The target is a helix-turn-helix transcriptional regulator from Paracoccus pantotrophus.

Target sequence: MKLRAIRESKGLSQAQLGELIGKDQATVQRAETMHKSAKLETYIACADALGVELSDIFTESRSDEEALLVIAYRSASSAARSRVLANLSEAEALPTEDDSRAKKADKGLGG

Starting binder sequence: SSEFLKIAAKIFEEFAEFAANNPEKFRSEEQIDKVLEKYYSILRDKGVSESRAELVVSVMRRGAIEELNQ

Computed backbone of the complex, before any changes:
Amino acid sequence: MKLRAIRESKGLSQAQLGELIGKDQATVQRAETMHKSAKLETYIACADALGVELSDIFTESRSDEEALLVIAYRSASSAARSRVLANLSEAEALPTEDDSRAKKADKGLGG
Amino acid sequence: SSEFLKIAAKIFEEFAEFAANNPEKFRSEEQIDKVLEKYYSILRDKGVSESRAELVVSVMRRGAIEELNQ
Repeated sequence: MKLRAIRESKGLSQAQLGELIGKDQATVQRAETMHKSAKLETYIACADALGVELSDIFTESRSDEEALLVIAYRSASSAARSRVLANLSEAEALPTEDDSRAKKADKGLGG
Repeated sequence: SSEFLKIAAKIFEEFAEFAANNPEKFRSEEQIDKVLEKYYSILRDKGVSESRAELVVSVMRRGAIEELNQ
């Protein structure tokens, strides 16, 4: 995975890249080490700020492709779980049978 | 980013929503593997290669088993 190498080739510190993406230095360091807390949105923001594609950071090897898929999985799972929990809470608050099938796409907490 | 990553991200979202809405189908590794067979087929139908579809499903399996063992 090439995030650190690309950042260094652009002459940026971790703190400077953090400033460009609205994050702190520790967030950039966690992304560069593929810490389990690093979010897909951070990698997308880094790629945009560095003027590269996300595929320039991750897709050189099978292990990089797997790592990116794991990051994407964690992000999608967190977002989907939040939406489902929000839908269930709304259904429990509504005393009607017909409203229990509300569309998930229209009722996400983020959206 | 690549079309493959967009397909994978959408599959991950759908799988996570399905799991949260159908927890009774995720109570053993055998049940998880049955669900994953369906997602493997969906990936192949979207033009994802065997190798990449296996990789995507392996990531989903790992995540589902981690949830099972909580």

All structures and effects on binding described here are computed, and none has been tested by experiment.

## Design 1

The binder replacements F4->Y, A20->K and N21->E are together predicted to be strongly deleterious. Originally, F4 lies against target E65 and L69, while A20 and N21 meet target V84. All three sites become more polar, which may suit these nonpolar contacts poorly, but no reliable complex emerges to test the idea. The starting binder remains the incumbent.

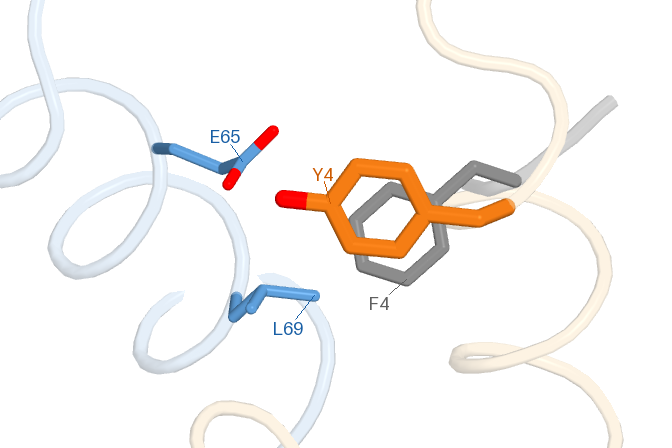
F4->Y overlaid on the earlier pose near target E65 and L69, with the old side chain gray, the new one orange and target residues blue. The close-ups each come from a single predicted structure, whose polar contacts are dashed; the text counts only contacts that most of the models share.

## Design 2

With A9->I and V56->L, predicted affinity is higher. In the binder's first helix, A9 only grazes target A76, whereas I9 reaches lightly toward target L40 and A72. In the third helix, L56 keeps the contact V56 made with target L69. Binder E67 also gains a hydrogen bond to target S77, although several other contacts lapse. Extra hydrocarbon beside nonpolar residues may help. This design becomes the incumbent.

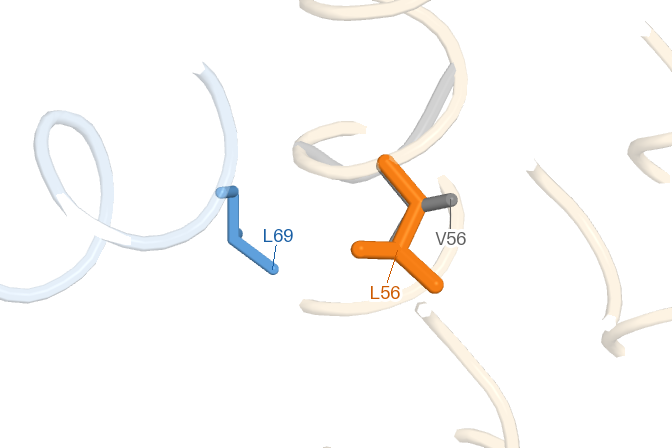
V56->L beside target L69, with the old binder overlaid on the new pose.

## Design 3

The pair F12->V and A20->E is predicted to be beneficial. Binder F12 spans target L69, A72 and Y73, while the smaller valine keeps only Y73. E20 retains alanine's contacts with target A80 and V84 and adds R81, whose positive charge could favor an acidic neighbor. Binder R62 also exchanges a repulsive approach to target R74 for a salt bridge with target E66. Both replacements pass into the new incumbent.

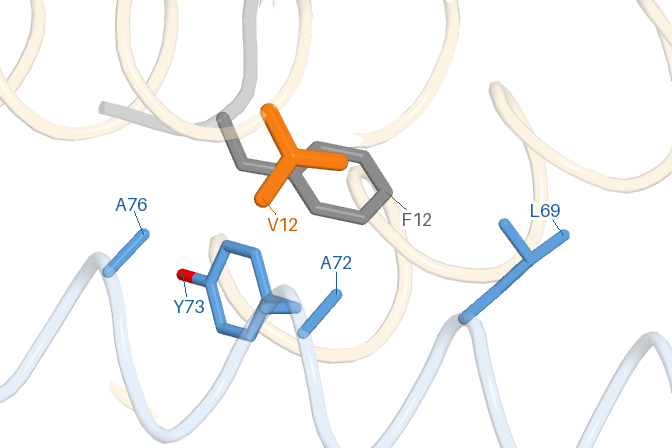
F12->V among target L69, A72, Y73 and A76.

## Design 4

Combining N21->E, S28->T and the reversion L56->V is predicted to be advantageous. Binder positions 21 and 28 have no lasting target contact before or after, and V56 touches target L69 less than leucine does. The gain may be indirect, since binder I9 now settles against target L68 and A72, and binder E13 against target A76. This design takes over as the incumbent. Its success in the ranking also shows that E21, present in design 1, can be accommodated.

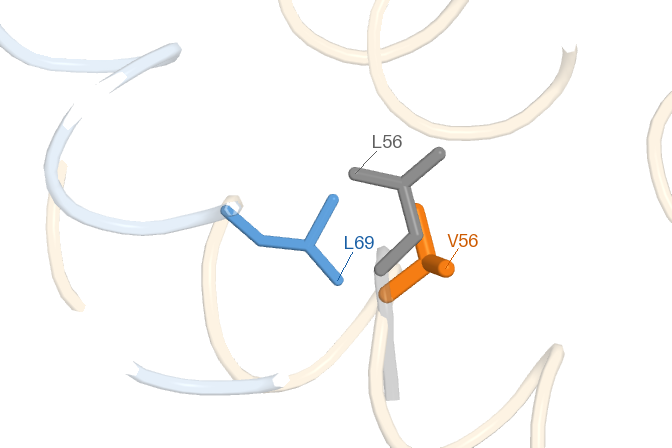
L56->V next to target L69.

## Design 5

Predicted affinity is much lower with E20->H and G63->W. Histidine preserves the glutamate's hydrogen bond to target S77 and its contacts with A80 and R81, but lacks the negative charge. Binder G63 scarcely meets target Y73, whereas tryptophan presses on Y73 and S77. The binder shifts, and its E67 loses a salt bridge to target R81, suggesting that the large ring may not fit. The incumbent stays.

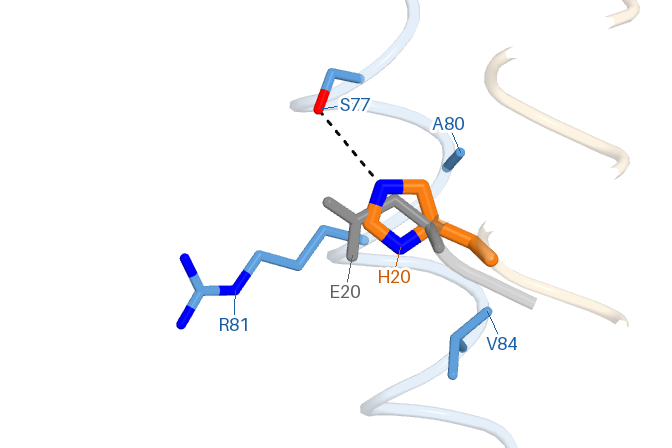
E20->H with target S77, A80, R81 and V84.

## Design 6

A8->D with E13->A is predicted to be severely damaging. Binder position 8 still brushes target L69, but now puts a charge beside that hydrophobic side chain. The binder moves, so that A13 meets target R81 where E13 met A76, and the salt bridge from binder E17 to target R83 breaks. Either replacement could be responsible, and neither is kept.

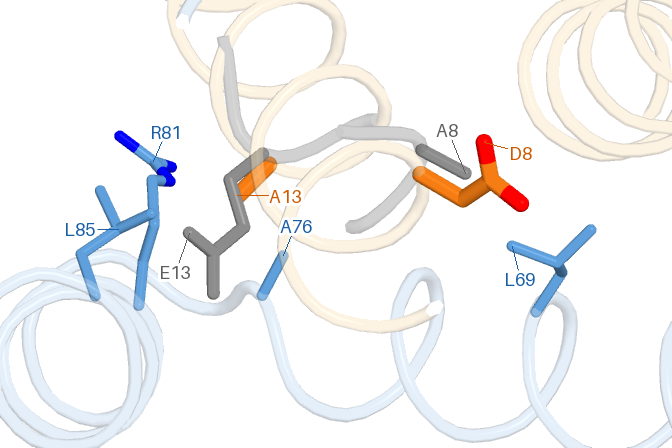
E13->A and A8->D with target L69, A76, R81 and L85, the old binder overlaid on the new pose.

## Design 7

The replacements L5->D and A16->F are predicted to be highly deleterious. In the incumbent, L5 rests on target S55 and L68, and A16 sits against target Y73, A76 and S77. The variant has no trustworthy pose. Plausibly, aspartate forfeits a hydrophobic contact, while phenylalanine crowds a space suited to a methyl group. Both are discarded.

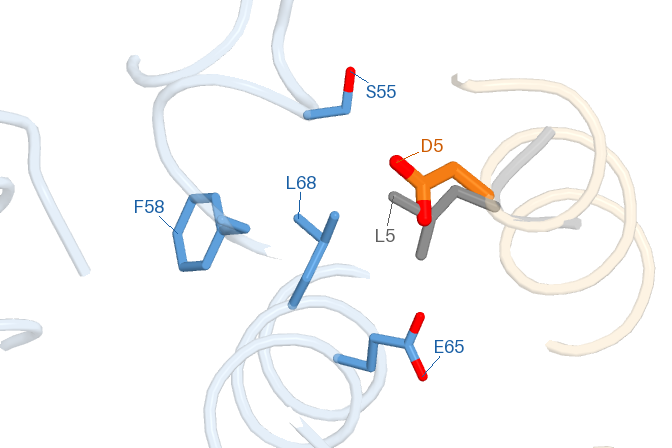
L5->D overlaid on the earlier pose near target S55, F58, E65 and L68.

## Design 8

Introducing V12->F, E14->G and F26->L lowers predicted affinity sharply. F12 adds target L69 to valine's contacts with A72 and Y73, but the pose shifts and binder I9 leaves target L68 and A72. Binder positions 14 and 26 have no steady target contact in either form, though glycine could weaken the first helix. The result is consistent with design 3 in favoring a smaller residue at 12. The incumbent is unchanged.

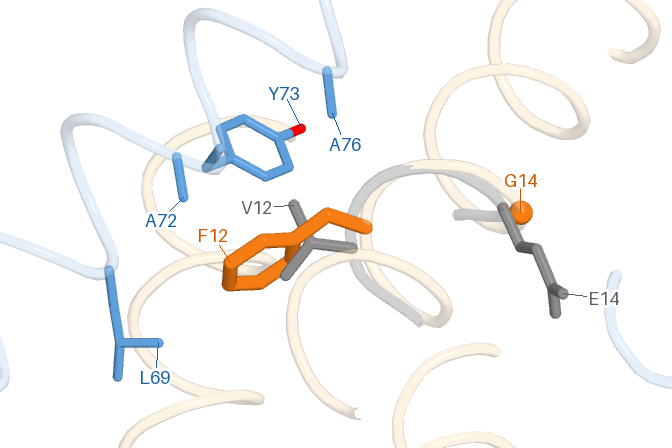
V12->F and E14->G with target L69, A72, Y73 and A76, the old binder overlaid on the new pose.

## Design 9

Together, I9->W and M60->F are predicted to be very damaging. W9 keeps isoleucine's contacts with target L68 and A72 and adds L40 and L54, while F60 leans on target Y73, which methionine only skims. However, binder E13 loses target A76, and binder R62 loses its salt bridge to target E66. The larger side chains may gain local contact at the expense of the overall fit. Neither is adopted.

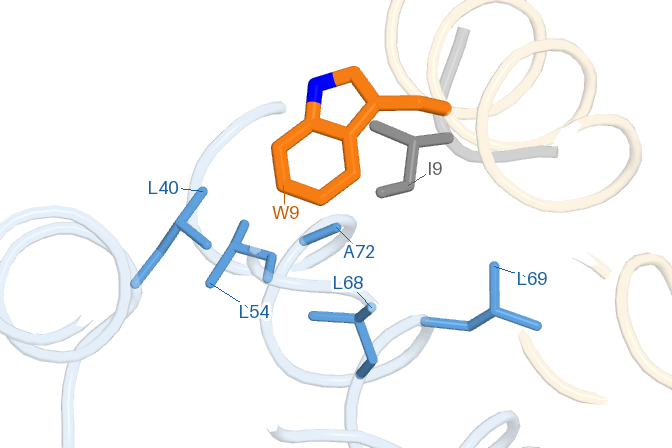
I9->W among target L40, L54, L68, L69 and A72.

## Design 10

For I9->Q with E20->A, predicted affinity falls far below the incumbent's. Glutamine trades isoleucine's close fit against target L68 and A72 for glancing contacts with L40, L54, L69 and A72, surroundings that probably offer its amide little. A20 still meets target A80 and R81 but cannot supply glutamate's hydrogen bond to S77. The incumbent stands.

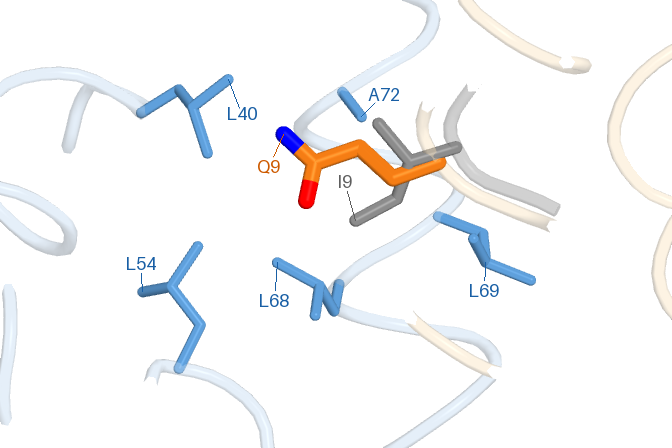
I9->Q with target L40, L54, L68, L69 and A72.

## Design 11

The conservative replacements E13->D and L55->I are predicted to be strongly deleterious. In the incumbent, E13 lies on target A76, and L55 on target R62, E66 and L69. The variant cannot be placed with confidence, so its contacts offer no explanation. Both new residues favor helices less than those they replace, which may matter. Both are dropped.

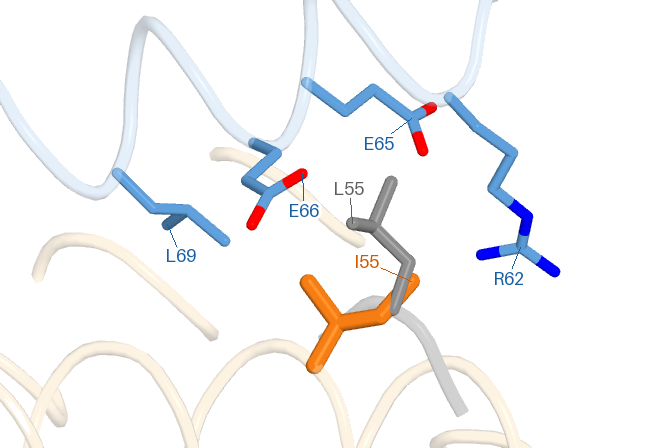
L55->I near target R62, E65, E66 and L69.

## Design 12

Pairing I9->W with V59->L gives a much lower predicted affinity. The incumbent's I9 contacts target L68 and A72, and its V59 contacts target L69 and V70, but the variant yields no dependable arrangement. Crowding is a possible cause, although tryptophan at 9 has only been seen alongside another enlargement. The incumbent is retained.

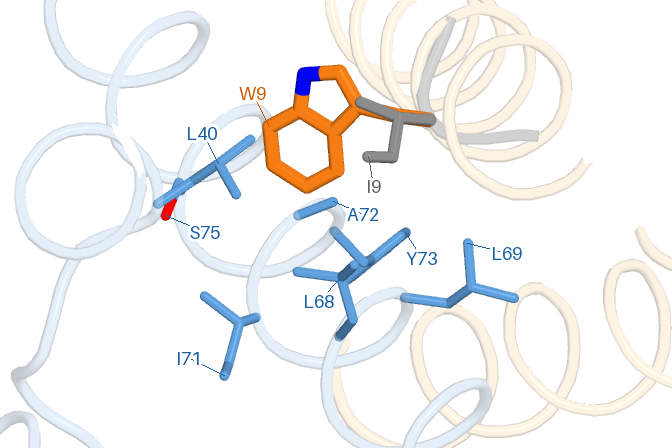
I9->W overlaid on the earlier pose near target L40, L68, L69, I71, A72, Y73 and S75.

## Design 13

S1->K, S51->E and L55->D are jointly predicted to be severely damaging. Where the serines make only faint contact, K1 now rests on target E60 and E51 forms a salt bridge with target R62. D55 pairs with that arginine too, but gives up leucine's packing against target R62, E66 and L69. The new ion pairs apparently fail to repay this loss, and binder R52 also approaches the like charge of target R62. None of the three is kept.

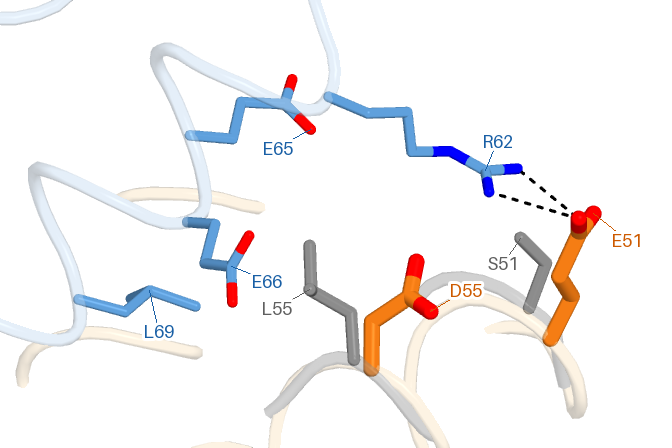
L55->D and S51->E with target R62, E65, E66 and L69.

## Design 14

Predicted affinity drops steeply with S2->R, I9->E and E20->L. R2 reaches target E53, whereas serine just brushes target S55. E9 loses isoleucine's packing on target L68 and A72, bringing a charge loosely against L40, I44 and A72. L20 keeps target A80 but loses R81 and the hydrogen bond to S77. As in design 10, positions 9 and 20 both appear mismatched to their surroundings. The incumbent stays.

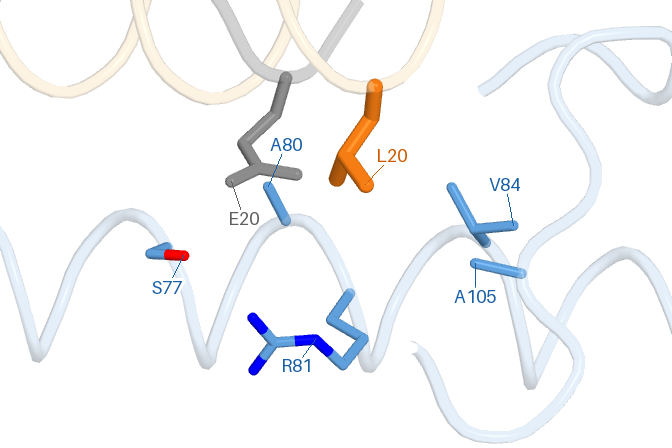
E20->L with target S77, A80, R81, V84 and A105.

## Design 15

The combination of V12->L and R52->F is predicted to be highly deleterious. L12 contacts target L69 and Y73 in place of valine's A72 and Y73, and binder A16 loses Y73, perhaps because leucine holds the helices apart. F52 touches target E65 but cannot reproduce arginine's salt bridge to it. Neither replacement goes forward.

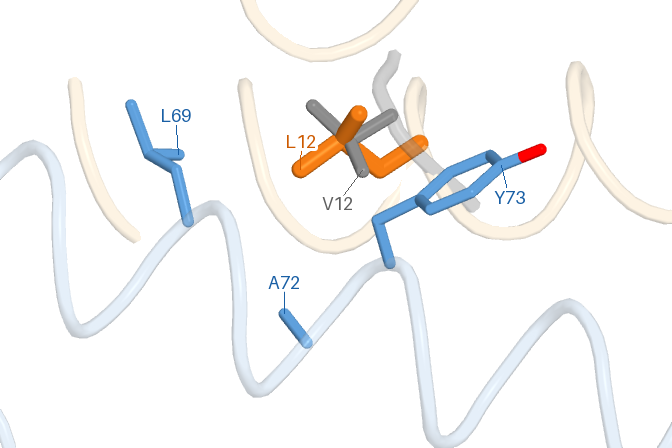
V12->L beside target L69, A72 and Y73.

## Design 16

With E13->M, L55->I and E67->V, predicted affinity is lower. M13 extends glutamate's contact with target A76 to A72, R81 and V84. However, I55 keeps only target R62, losing E66 and L69, and V67 gives up the salt bridge to target R81. The binder shifts, and its E17 separates from target R83. These losses probably outweigh methionine's added packing, and the incumbent remains.

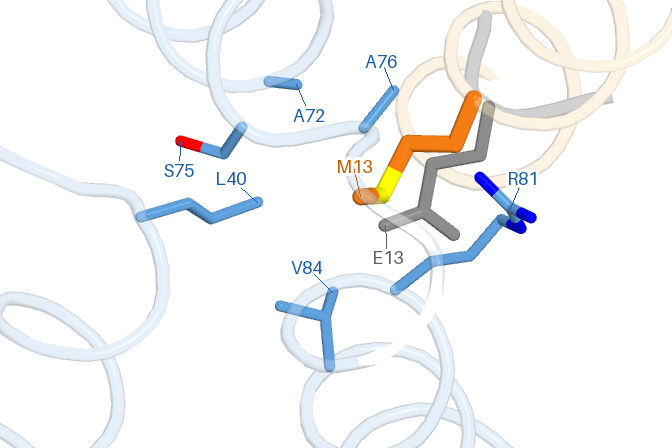
E13->M with target L40, A72, S75, A76, R81 and V84, the old binder overlaid on the new pose.

## Design 17

R52->P with V56->H is predicted to be very damaging, and no credible pose results. Proline cannot make the salt bridge from binder R52 to target E65 and may distort the third helix. Histidine introduces a polar ring where valine lightly touches target L69. Both are rejected.

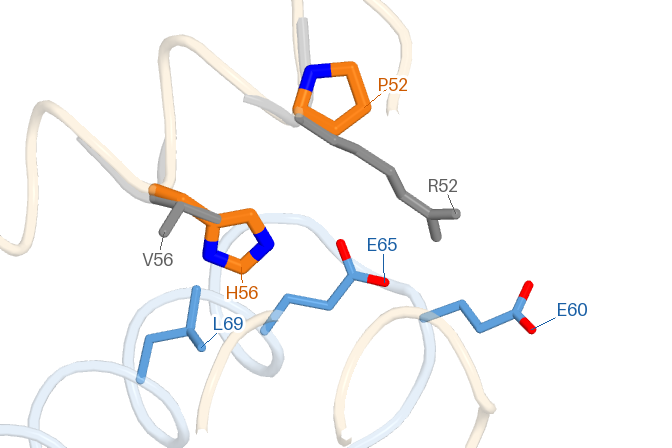
R52->P and V56->H overlaid on the earlier pose near target E60, E65 and L69.

## What the predictions favor

Design 4 is the best overall, carrying A9->I, F12->V, A20->E, N21->E and S28->T. Its modeled interface is confident, and its predicted affinity is much higher than the starting binder's.

Final binder sequence: SSEFLKIAIKIVEEFAEFAEENPEKFRTEEQIDKVLEKYYSILRDKGVSESRAELVVSVMRRGAIEELNQ

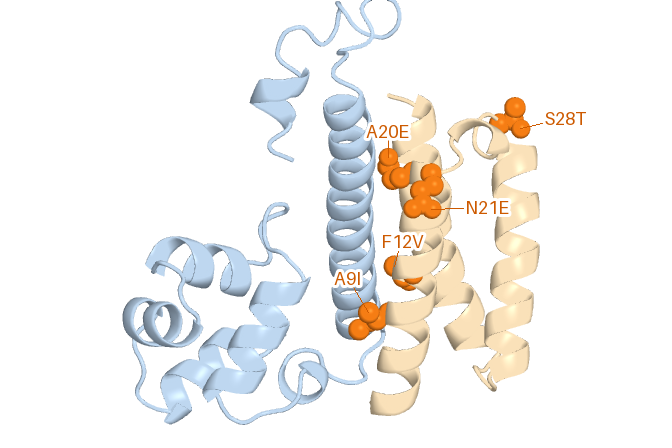
The final complex, with the target pale blue, the binder pale orange and side chains that differ from the start as orange spheres.

Because replacements always come in groups, preferences at single positions are inferences. The predictions favor a nonpolar core of modestly sized side chains on the binder's first and third helices. Binder L5 and I9 cover target L68, I9 and V12 cover target A72, and V12, F15 and the small A16 meet target Y73. Binder L55 and V59 share target L69.

Around this core, the predictions favor glutamate at binder position 20, hydrogen bonded to target S77, and at 13, lying against target A76. They also favor salt bridges from binder E17 and E67 to target R83 and R81, and from binder R52 and R62 to target E65 and E66.

The changes to avoid are polar or charged residues at binder positions 5, 8, 9 and 55, isoleucine at 55, extra bulk at 9, 12, 16, 59, 60 or 63, and glycine or proline at the helical sites tried. Added contacts are a poor guide when they come at the cost of the existing fit or its salt bridges.